The binder covers a patch of a thioredoxin from a Candidatus Lokiarchaeota archaeon, made mostly of loops and centred on the Trp-Cys-Gly-Pro-Cys motif that forms the family's redox site.

Target sequence: MPQGIVDLHTPTDFQNLINEYSDKIIVIDFSATWCGPCKAFAPIFETLQKEYSKNFIFGKVDVDENPSTAQKYKISGVPTTIFIKNGKLLNKVVGASNYNAMKNILEKFKSQYN

Starting binder, a 73-residue minibinder: QNPHMELFEMRRLLRRLLKKMKKAKKKGKSKKEIDKLVAEADKEIDKEFPDEELSPAGKQVMLDYLRKKMEAA

Predicted structure:
Amino acid sequence: MPQGIVDLHTPTDFQNLINEYSDKIIVIDFSATWCGPCKAFAPIFETLQKEYSKNFIFGKVDVDENPSTAQKYKISGVPTTIFIKNGKLLNKVVGASNYNAMKNILEKFKSQYN
Amino acid sequence: QNPHMELFEMRRLLRRLLKKMKKAKKKGKSKKEIDKLVAEADKEIDKEFPDEELSPAGKQVMLDYLRKKMEAA
């Protein structure tokens, strides 16, 4: 299990993570450095990673650094969180969700897939 | 609705601002010259987002991005 949020700099980095942890739910934050809501969401995502580090894999994509991965998942707003298992998109949440909203989603996945 | 920024529209705005700033920039990367260009971009952003659609903190994040790009160019 990775220590912390995995920075996915390239499409290859992204695909390697998906393949290595295909049996886990993988949670990806798509963000941009010019994005105010992304700055507000980042500490929430970090807190969730620490809390659920044994259950889920957490990654981050900068949409300007890795635009083809953002295009693949049709990311039209930032931040956006996606949830993947076995290479399959399970859910996509647009916007800086608060801690409780994100926790509810993660608890639902934990009960459904664990 | 959760706060977010539209990726395509924001990329277009930021690309347009950077192109304009680079065209106006003289040789060198003096802090004074970059400060002036960022101040002009600040005014342009205010015109794009009248009526406080963009928070002061959100605007500052965009201005910091533009400054970093100008310093790297």

All structures and outcomes here are computed, with binding assessed from models of the complex and nothing measured.

At the start, the binder's N-terminal loop runs along the target, making backbone hydrogen bonds from Pro3, Met5 and the adjoining Leu7 to target Ala96, Val78 and Ser76, respectively. Helices 1 and 3 meet target Trp34. Each design edits the parent, meaning the best binder so far.

Design 1 combines Glu6→Asn and Phe49→Tyr, both in loops. Glu6 only grazes target Ser76 and Gly77, and Phe49 has no lasting contact. Compared with the parent, this binder shows a predicted gain in affinity. Asn6 brushes target Trp34 and Ser76, while Tyr49 stays off the interface, so the contacts offer little explanation. Both edits carry forward.

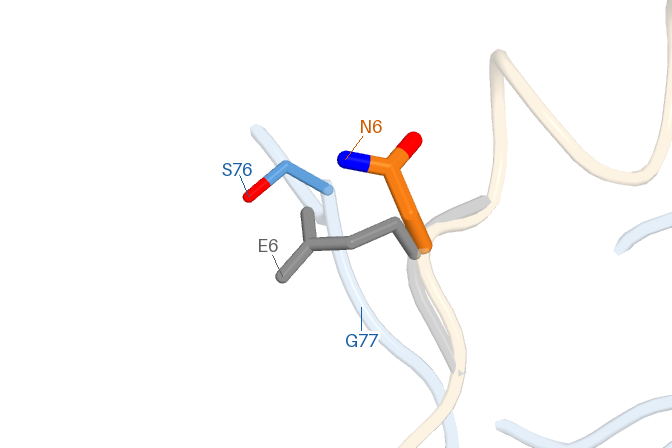
Glu6→Asn beside target Ser76 and Gly77, with the old side chain gray, the new one orange and target residues blue. Throughout, dashed lines are the polar contacts of just the one model drawn; a bond that most other predictions lack is treated as absent in the text.

Design 2 makes Leu7→His and Leu14→Phe in helix 1. Leu7 lies against target Trp34, Val63 and Ser76, and Leu14 also rests on Trp34. Against the parent, the pair likely loses on binding by a wide margin. The model finds no reliable placement for the binder. Rigid rings may fit poorly where the leucines sat, though either edit could be responsible.

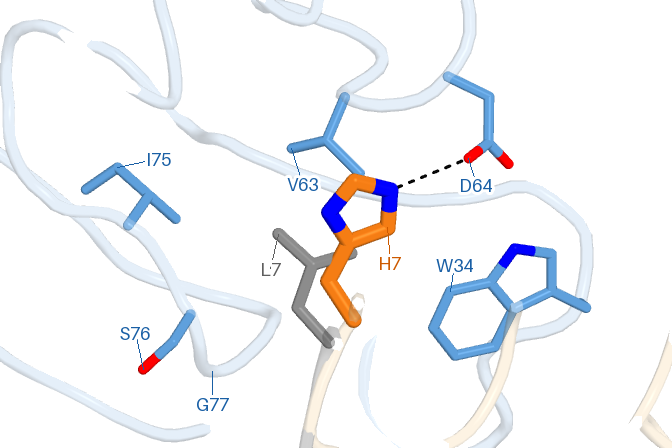
Leu7→His among target Trp34, Val63, Ile75 and Ser76.

Design 3 pairs Pro3→Phe with Leu7→Phe. Pro3 touches target Pro37 and bonds to the Ala96 backbone, while Leu7 sits by target Trp34, Val63 and Ser76. This variant's modelled hold on the target is much looser than the parent's. Its docking is too uncertain to read contacts from. Both positions make backbone hydrogen bonds, which extra bulk could plausibly push out of register.

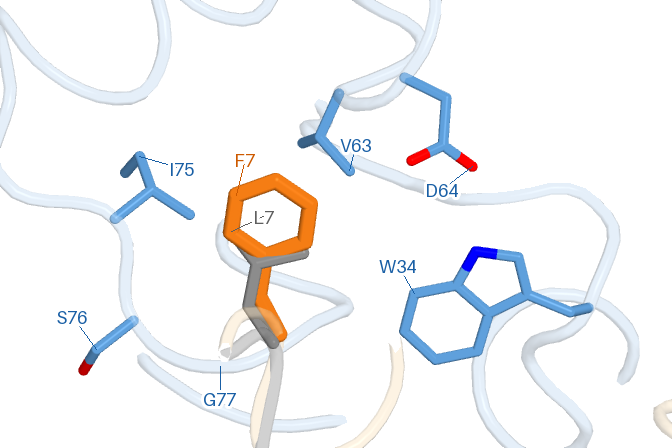
Leu7→Phe among target Trp34, Val63, Ile75 and Ser76.

Design 4 tries Asn2→Ala and Tyr65→Thr. Asn2 lies along target Gly95, Ala96 and Ser97, hydrogen bonding to the serine, and Tyr65 in helix 3 leans on target Trp34. With these edits, the target is expected to find the binder a far looser partner. Ala2 loses Ser97, and Thr65 makes no stable contact. Binder Leu14 and Val61 also leave Trp34, while binder Leu54 moves onto it and Glu53 bonds to the target's Gly36 backbone. This suggests that the helices shift without the tyrosine ring, though Ala2 may contribute.

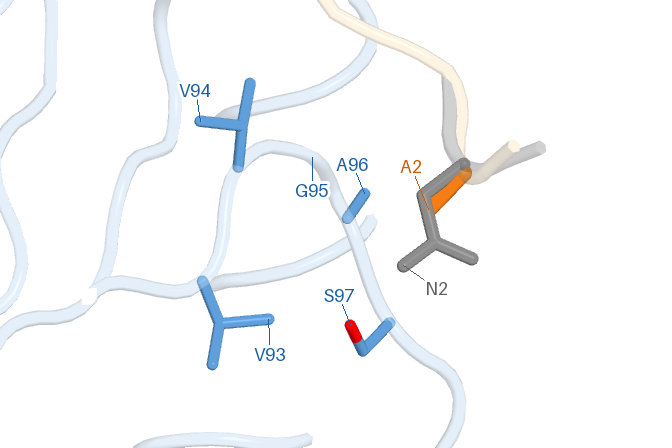
Asn2→Ala next to target Gly95, Ala96 and Ser97.

Design 5 brings in Asn2→Pro and Asp51→Pro. Asn2 has the contacts just described, and loop residue Asp51 has none that persist. The likely effect is that binding gets stronger. Pro2 still covers target Gly95 through Ser97, without the hydrogen bond, and Pro51 stays clear of the target. Proline restricts the backbone, so either edit might hold its loop in a useful shape. This becomes the parent.

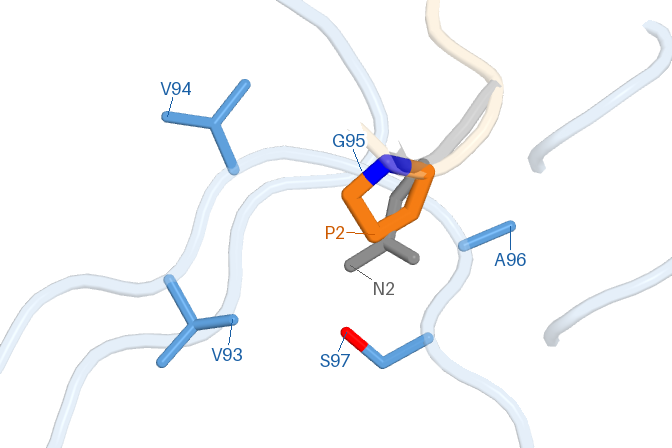
Asn2→Pro next to target Gly95, Ala96 and Ser97.

Design 6 joins His4→Arg to Leu7→Phe. His4 rests on target Val94, and Leu7 on target Trp34, Val63 and Ser76. Binding after these edits is, by prediction, sharply reduced. No dependable bound arrangement emerges. Phe7 is shared with design 3, which makes it the main suspect without clearing Arg4.

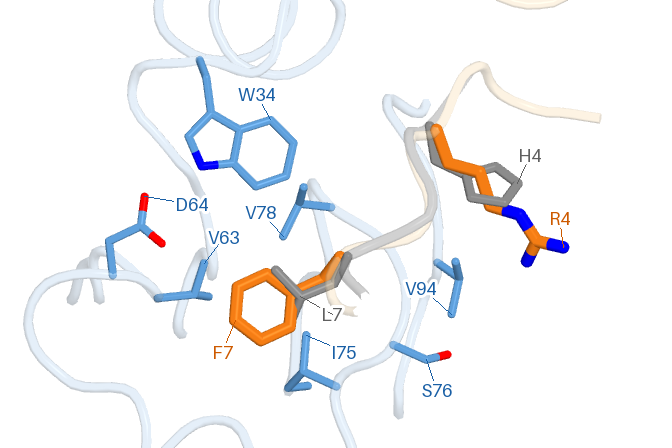
Leu7→Phe and His4→Arg, with target Trp34, Val63, Ser76 and Val94.

Design 7 carries Phe8→Gly and Tyr65→Gln. Phe8 in helix 1 touches target Ser76, and Tyr65 touches target Trp34. Relative to the parent, the binder shows a large computed loss of affinity. Gly8 hardly reaches Ser76, and Gln65 comes off the target. Binder Leu14 and Val61 again give up Trp34 to Leu54, and binder Arg11 loses its hydrogen bond to target Val63. Glycine may weaken the helix, but seeing a similar rearrangement with both Tyr65 replacements suggests that the ring helps seat the binder.

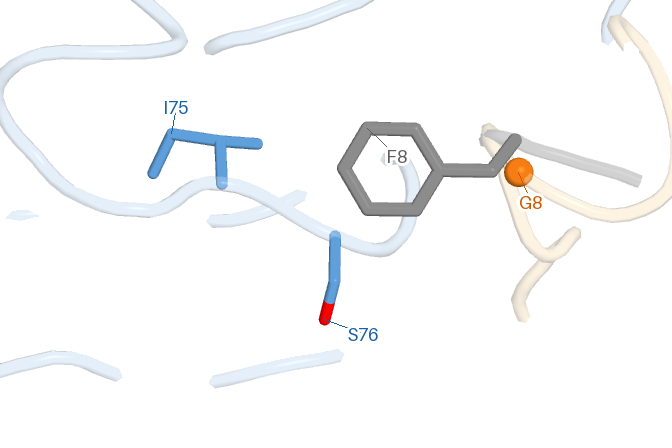
Phe8→Gly near target Ile75 and Ser76.

Design 8 is Arg11→Ile alone. From helix 1, Arg11 forms a salt bridge with target Asp64 and a hydrogen bond to the target's Val63 backbone. Against the parent, the edit likely loses on binding. Ile11 only skims target Trp34 and Asp64. A short hydrocarbon can supply neither polar interaction, which probably accounts for the drop.

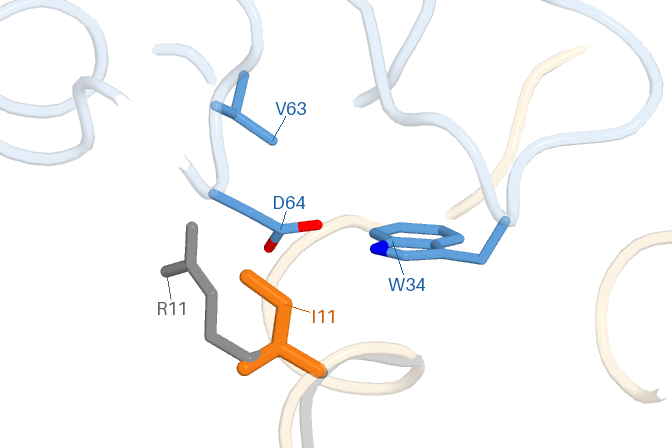
Arg11→Ile facing target Trp34, Val63 and Asp64.

Design 9 makes Pro2→Asn and Val61→Leu. Pro2 covers target Gly95 through Ser97, and Val61 in helix 3 meets target Trp34, Gly36 and Lys39. Judged against the parent, the predicted grip is looser. Asn2 regains its hydrogen bond to Ser97, but Leu61 loses Gly36, and binder Arg11 loses its salt bridge. The longer leucine may nudge the helices, or the missing proline may be the cost.

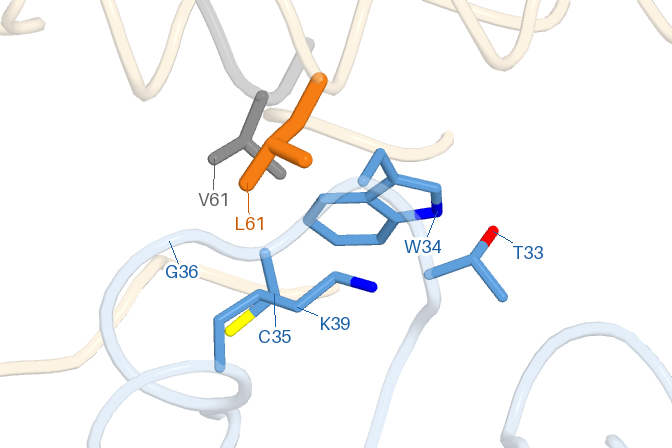
Val61→Leu beside target Trp34, Gly36 and Lys39.

Design 10 changes only Pro2→Val, at the residue lying along target Gly95, Ala96 and Ser97. The target should, in the model, find this binder a looser partner. Val2 keeps Gly95 and Ala96 but misses Ser97. Since valine is also small and nonpolar, proline's advantage probably comes from its ring shape or backbone constraint.

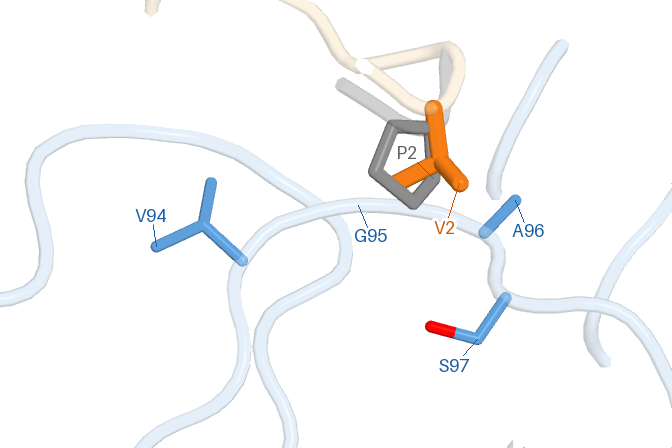
Pro2→Val alongside target Val94 through Ser97.

Design 11 combines Phe8→Pro and Glu33→Val. Phe8 contacts target Ser76, whereas Glu33 in helix 2 has no regular contact. The likely effect is that binding gets neither stronger nor weaker. Pro8 still touches Ser76, and Val33 remains off the interface. An aromatic ring seems unnecessary at position 8, and proline is often tolerated in a helix's first turn. The parent stays as it is.

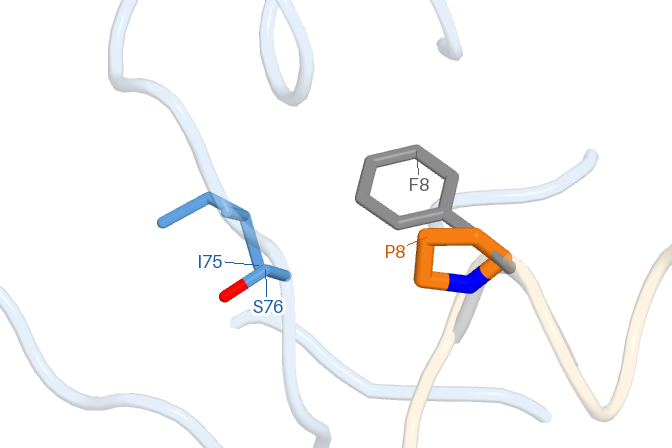
Phe8→Pro near target Ile75 and Ser76.

Design 12 tries Pro2→Thr and Phe8→Tyr, replacing the residues against target Gly95 through Ser97 and target Ser76, respectively. Predicted binding after these edits is reduced. Thr2 hydrogen bonds to the target's Val94 backbone and touches Gly95 but leaves Ala96 and Ser97, while Tyr8 loses steady contact. The new hydrogen bond apparently does not make up for the lost packing.

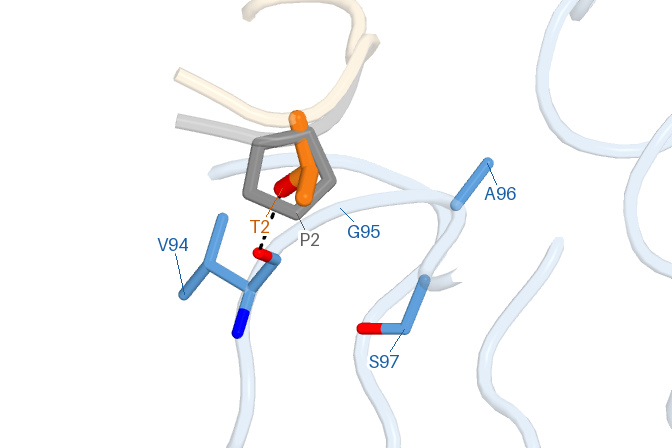
Pro2→Thr alongside target Val94 through Ser97.

Design 13 is Gly58→Asn, in helix 3, where the glycine makes no consistent contact. Compared with the parent, the binder gains predicted affinity. Asn58 reaches target Pro37, which binder Pro3 and Met5 already touch. The added side chain probably fills unused space at the edge of the interface, and replacing glycine may also steady the helix. This is the new parent.

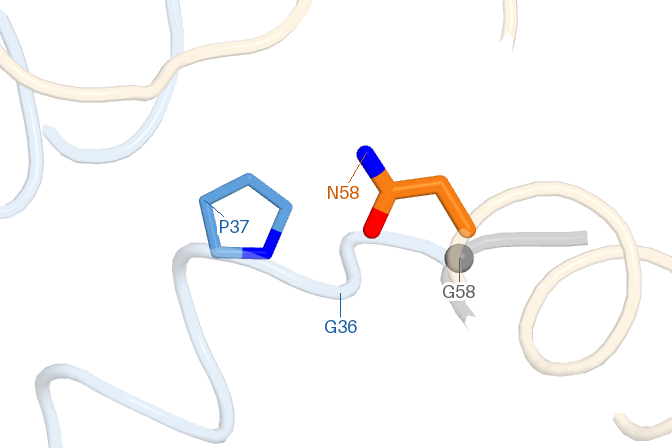
Gly58→Asn by target Gly36 and Pro37.

Design 14 pairs Leu7→Phe with Leu14→Ile. In this parent, Leu7 touches target Ile75 as well as Trp34, Val63 and Ser76, and Leu14 touches Trp34. The pair likely loses heavily on binding. Phe7 keeps Val63, Ser76 and the backbone bond but loses Trp34 and Ile75, while Ile14 stays on Trp34. Binder Tyr65 picks up target Thr33, but binder Arg11 loses its bond to Val63 and Asn58 leaves Pro37. The ring seems not to seat as leucine does, although Ile14 may share the blame.

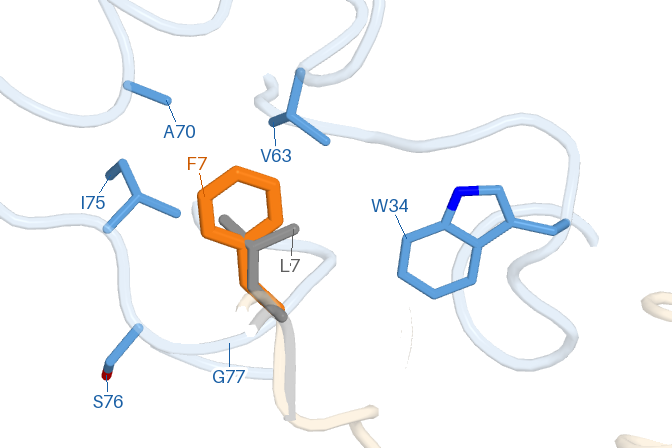
Leu7→Phe among target Trp34, Val63, Ile75 and Ser76.

Design 15 makes Met5→Phe and Asn58→Ala. Met5 lies on target Trp34, Cys35 and Pro37 and bonds to the Val78 backbone, and Asn58 touches Pro37. The variant's computed hold is looser than the parent's. Phe5 keeps all of methionine's partners and binder His4 adds target Gly95, but Ala58 merely brushes target Gly36. Losing the Pro37 contact from position 58 would fit design 13, though a cost from the stiffer Phe5 cannot be excluded.

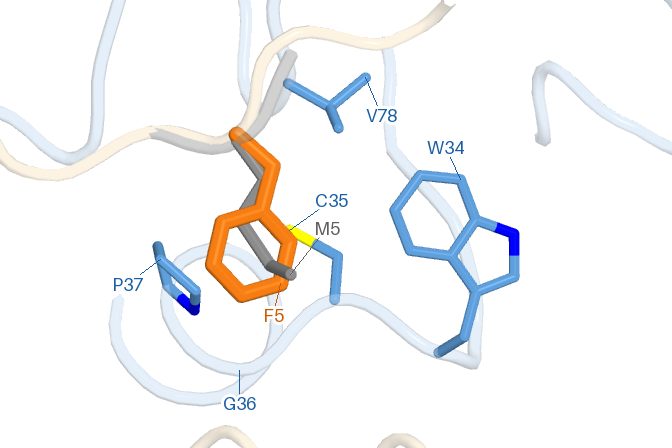
Met5→Phe against target Trp34, Cys35, Pro37 and Val78.

Design 16 is Leu7→Arg by itself, at the site lined by target Trp34, Val63, Ile75 and Ser76. The target is predicted to find this a much looser partner. The binder no longer settles into a credible position. A long, charged side chain presumably suits this largely nonpolar hollow poorly. Together with the histidine and phenylalanine designs, this suggests that both shape and hydrophobicity matter here.

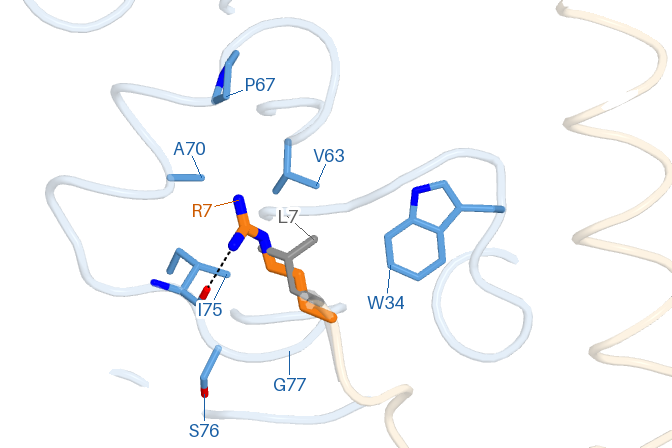
Leu7→Arg among target Trp34, Val63, Ile75 and Ser76.

Design 17 combines Gln1→Arg and Leu14→Gln. Gln1 scarcely touches target Val94, and Leu14 rests on target Trp34. The likely effect is that binding gets much weaker. Arg1 now lies on Val94, Gln14 remains on Trp34, and binder Leu7 loses target Ile75. These small contact changes hardly explain so large a fall. A polar amide may be poor cover for the tryptophan, but the edits are not tested separately.

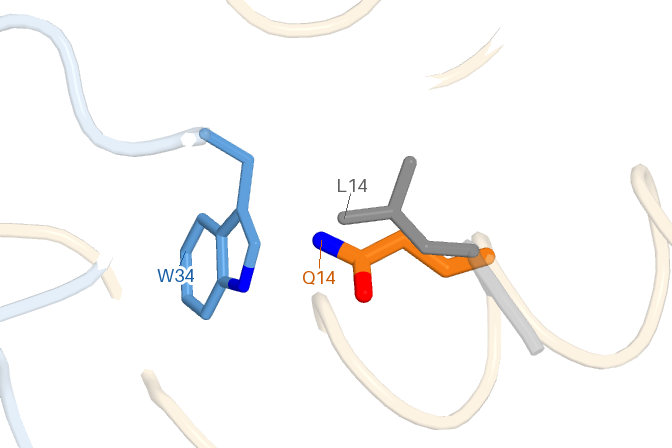
Leu14→Gln against target Trp34.

Design 18 is Val61→Thr, at the helix 3 position touching target Trp34, Gly36 and Lys39. Binding after the edit is modelled as essentially unchanged. Thr61 keeps Trp34 and Gly36 and lets go of Lys39. Threonine has nearly the shape of valine, so size may matter more here than polarity. The parent keeps Val61.

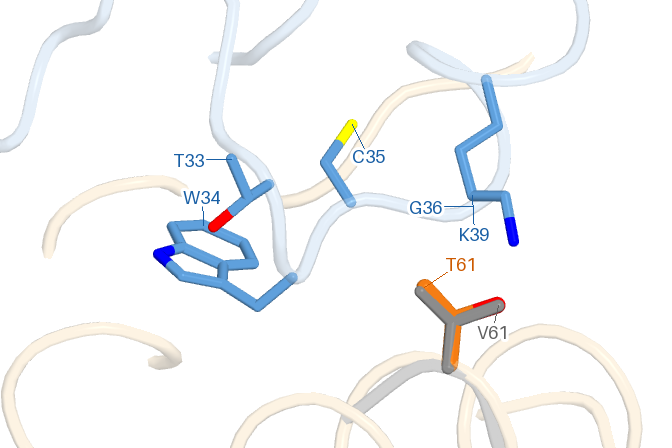
Val61→Thr beside target Trp34, Gly36 and Lys39.

The best binder overall is design 13, carrying Asn2→Pro, Glu6→Asn, Phe49→Tyr, Asp51→Pro and Gly58→Asn. It is predicted to bind far better than the starting binder, with a confidently modelled interface.

Its sequence: QPPHMNLFEMRRLLRRLLKKMKKAKKKGKSKKEIDKLVAEADKEIDKEYPPEELSPANKQVMLDYLRKKMEAA

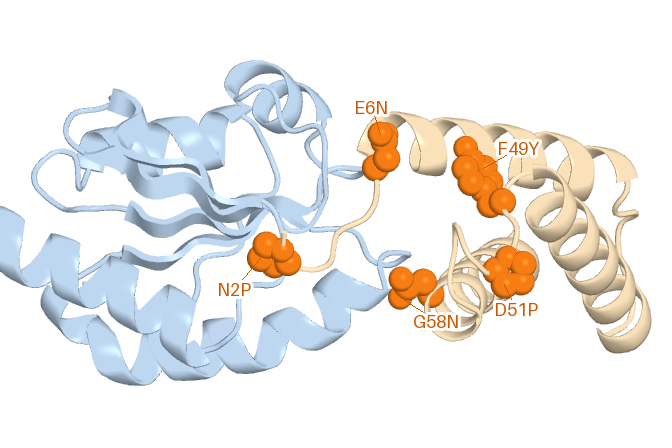
The whole final complex, with the target pale blue, the binder pale orange and side chains that differ from the start as orange spheres.

For this target, the predictions favor a binder that surrounds target Trp34 with nonpolar and aromatic side chains, here Met5, Leu7, Met10, Leu14, Val61 and Tyr65, while pairing its backbone with target Ser76, Val78 and Ala96. Binder position 7 looks the most demanding, with leucine preferred and every ring or charge tried there faring badly. Leu14 and Tyr65 also look worth keeping, though they are only ever changed alongside other residues.

Around that core, the models favor Arg11 for target Asp64 and the Val63 backbone, proline at binder position 2 along target Gly95 through Ser97, and a side chain at 58 that reaches target Pro37, as asparagine does. Position 61 accepts a small branched residue, valine or threonine, and position 8 accepts phenylalanine or proline. They argue against bulk or charge at 7, a polar residue at 14, removing the ring at 65 or the charge at 11, and giving up packing at position 2 for a hydrogen bond.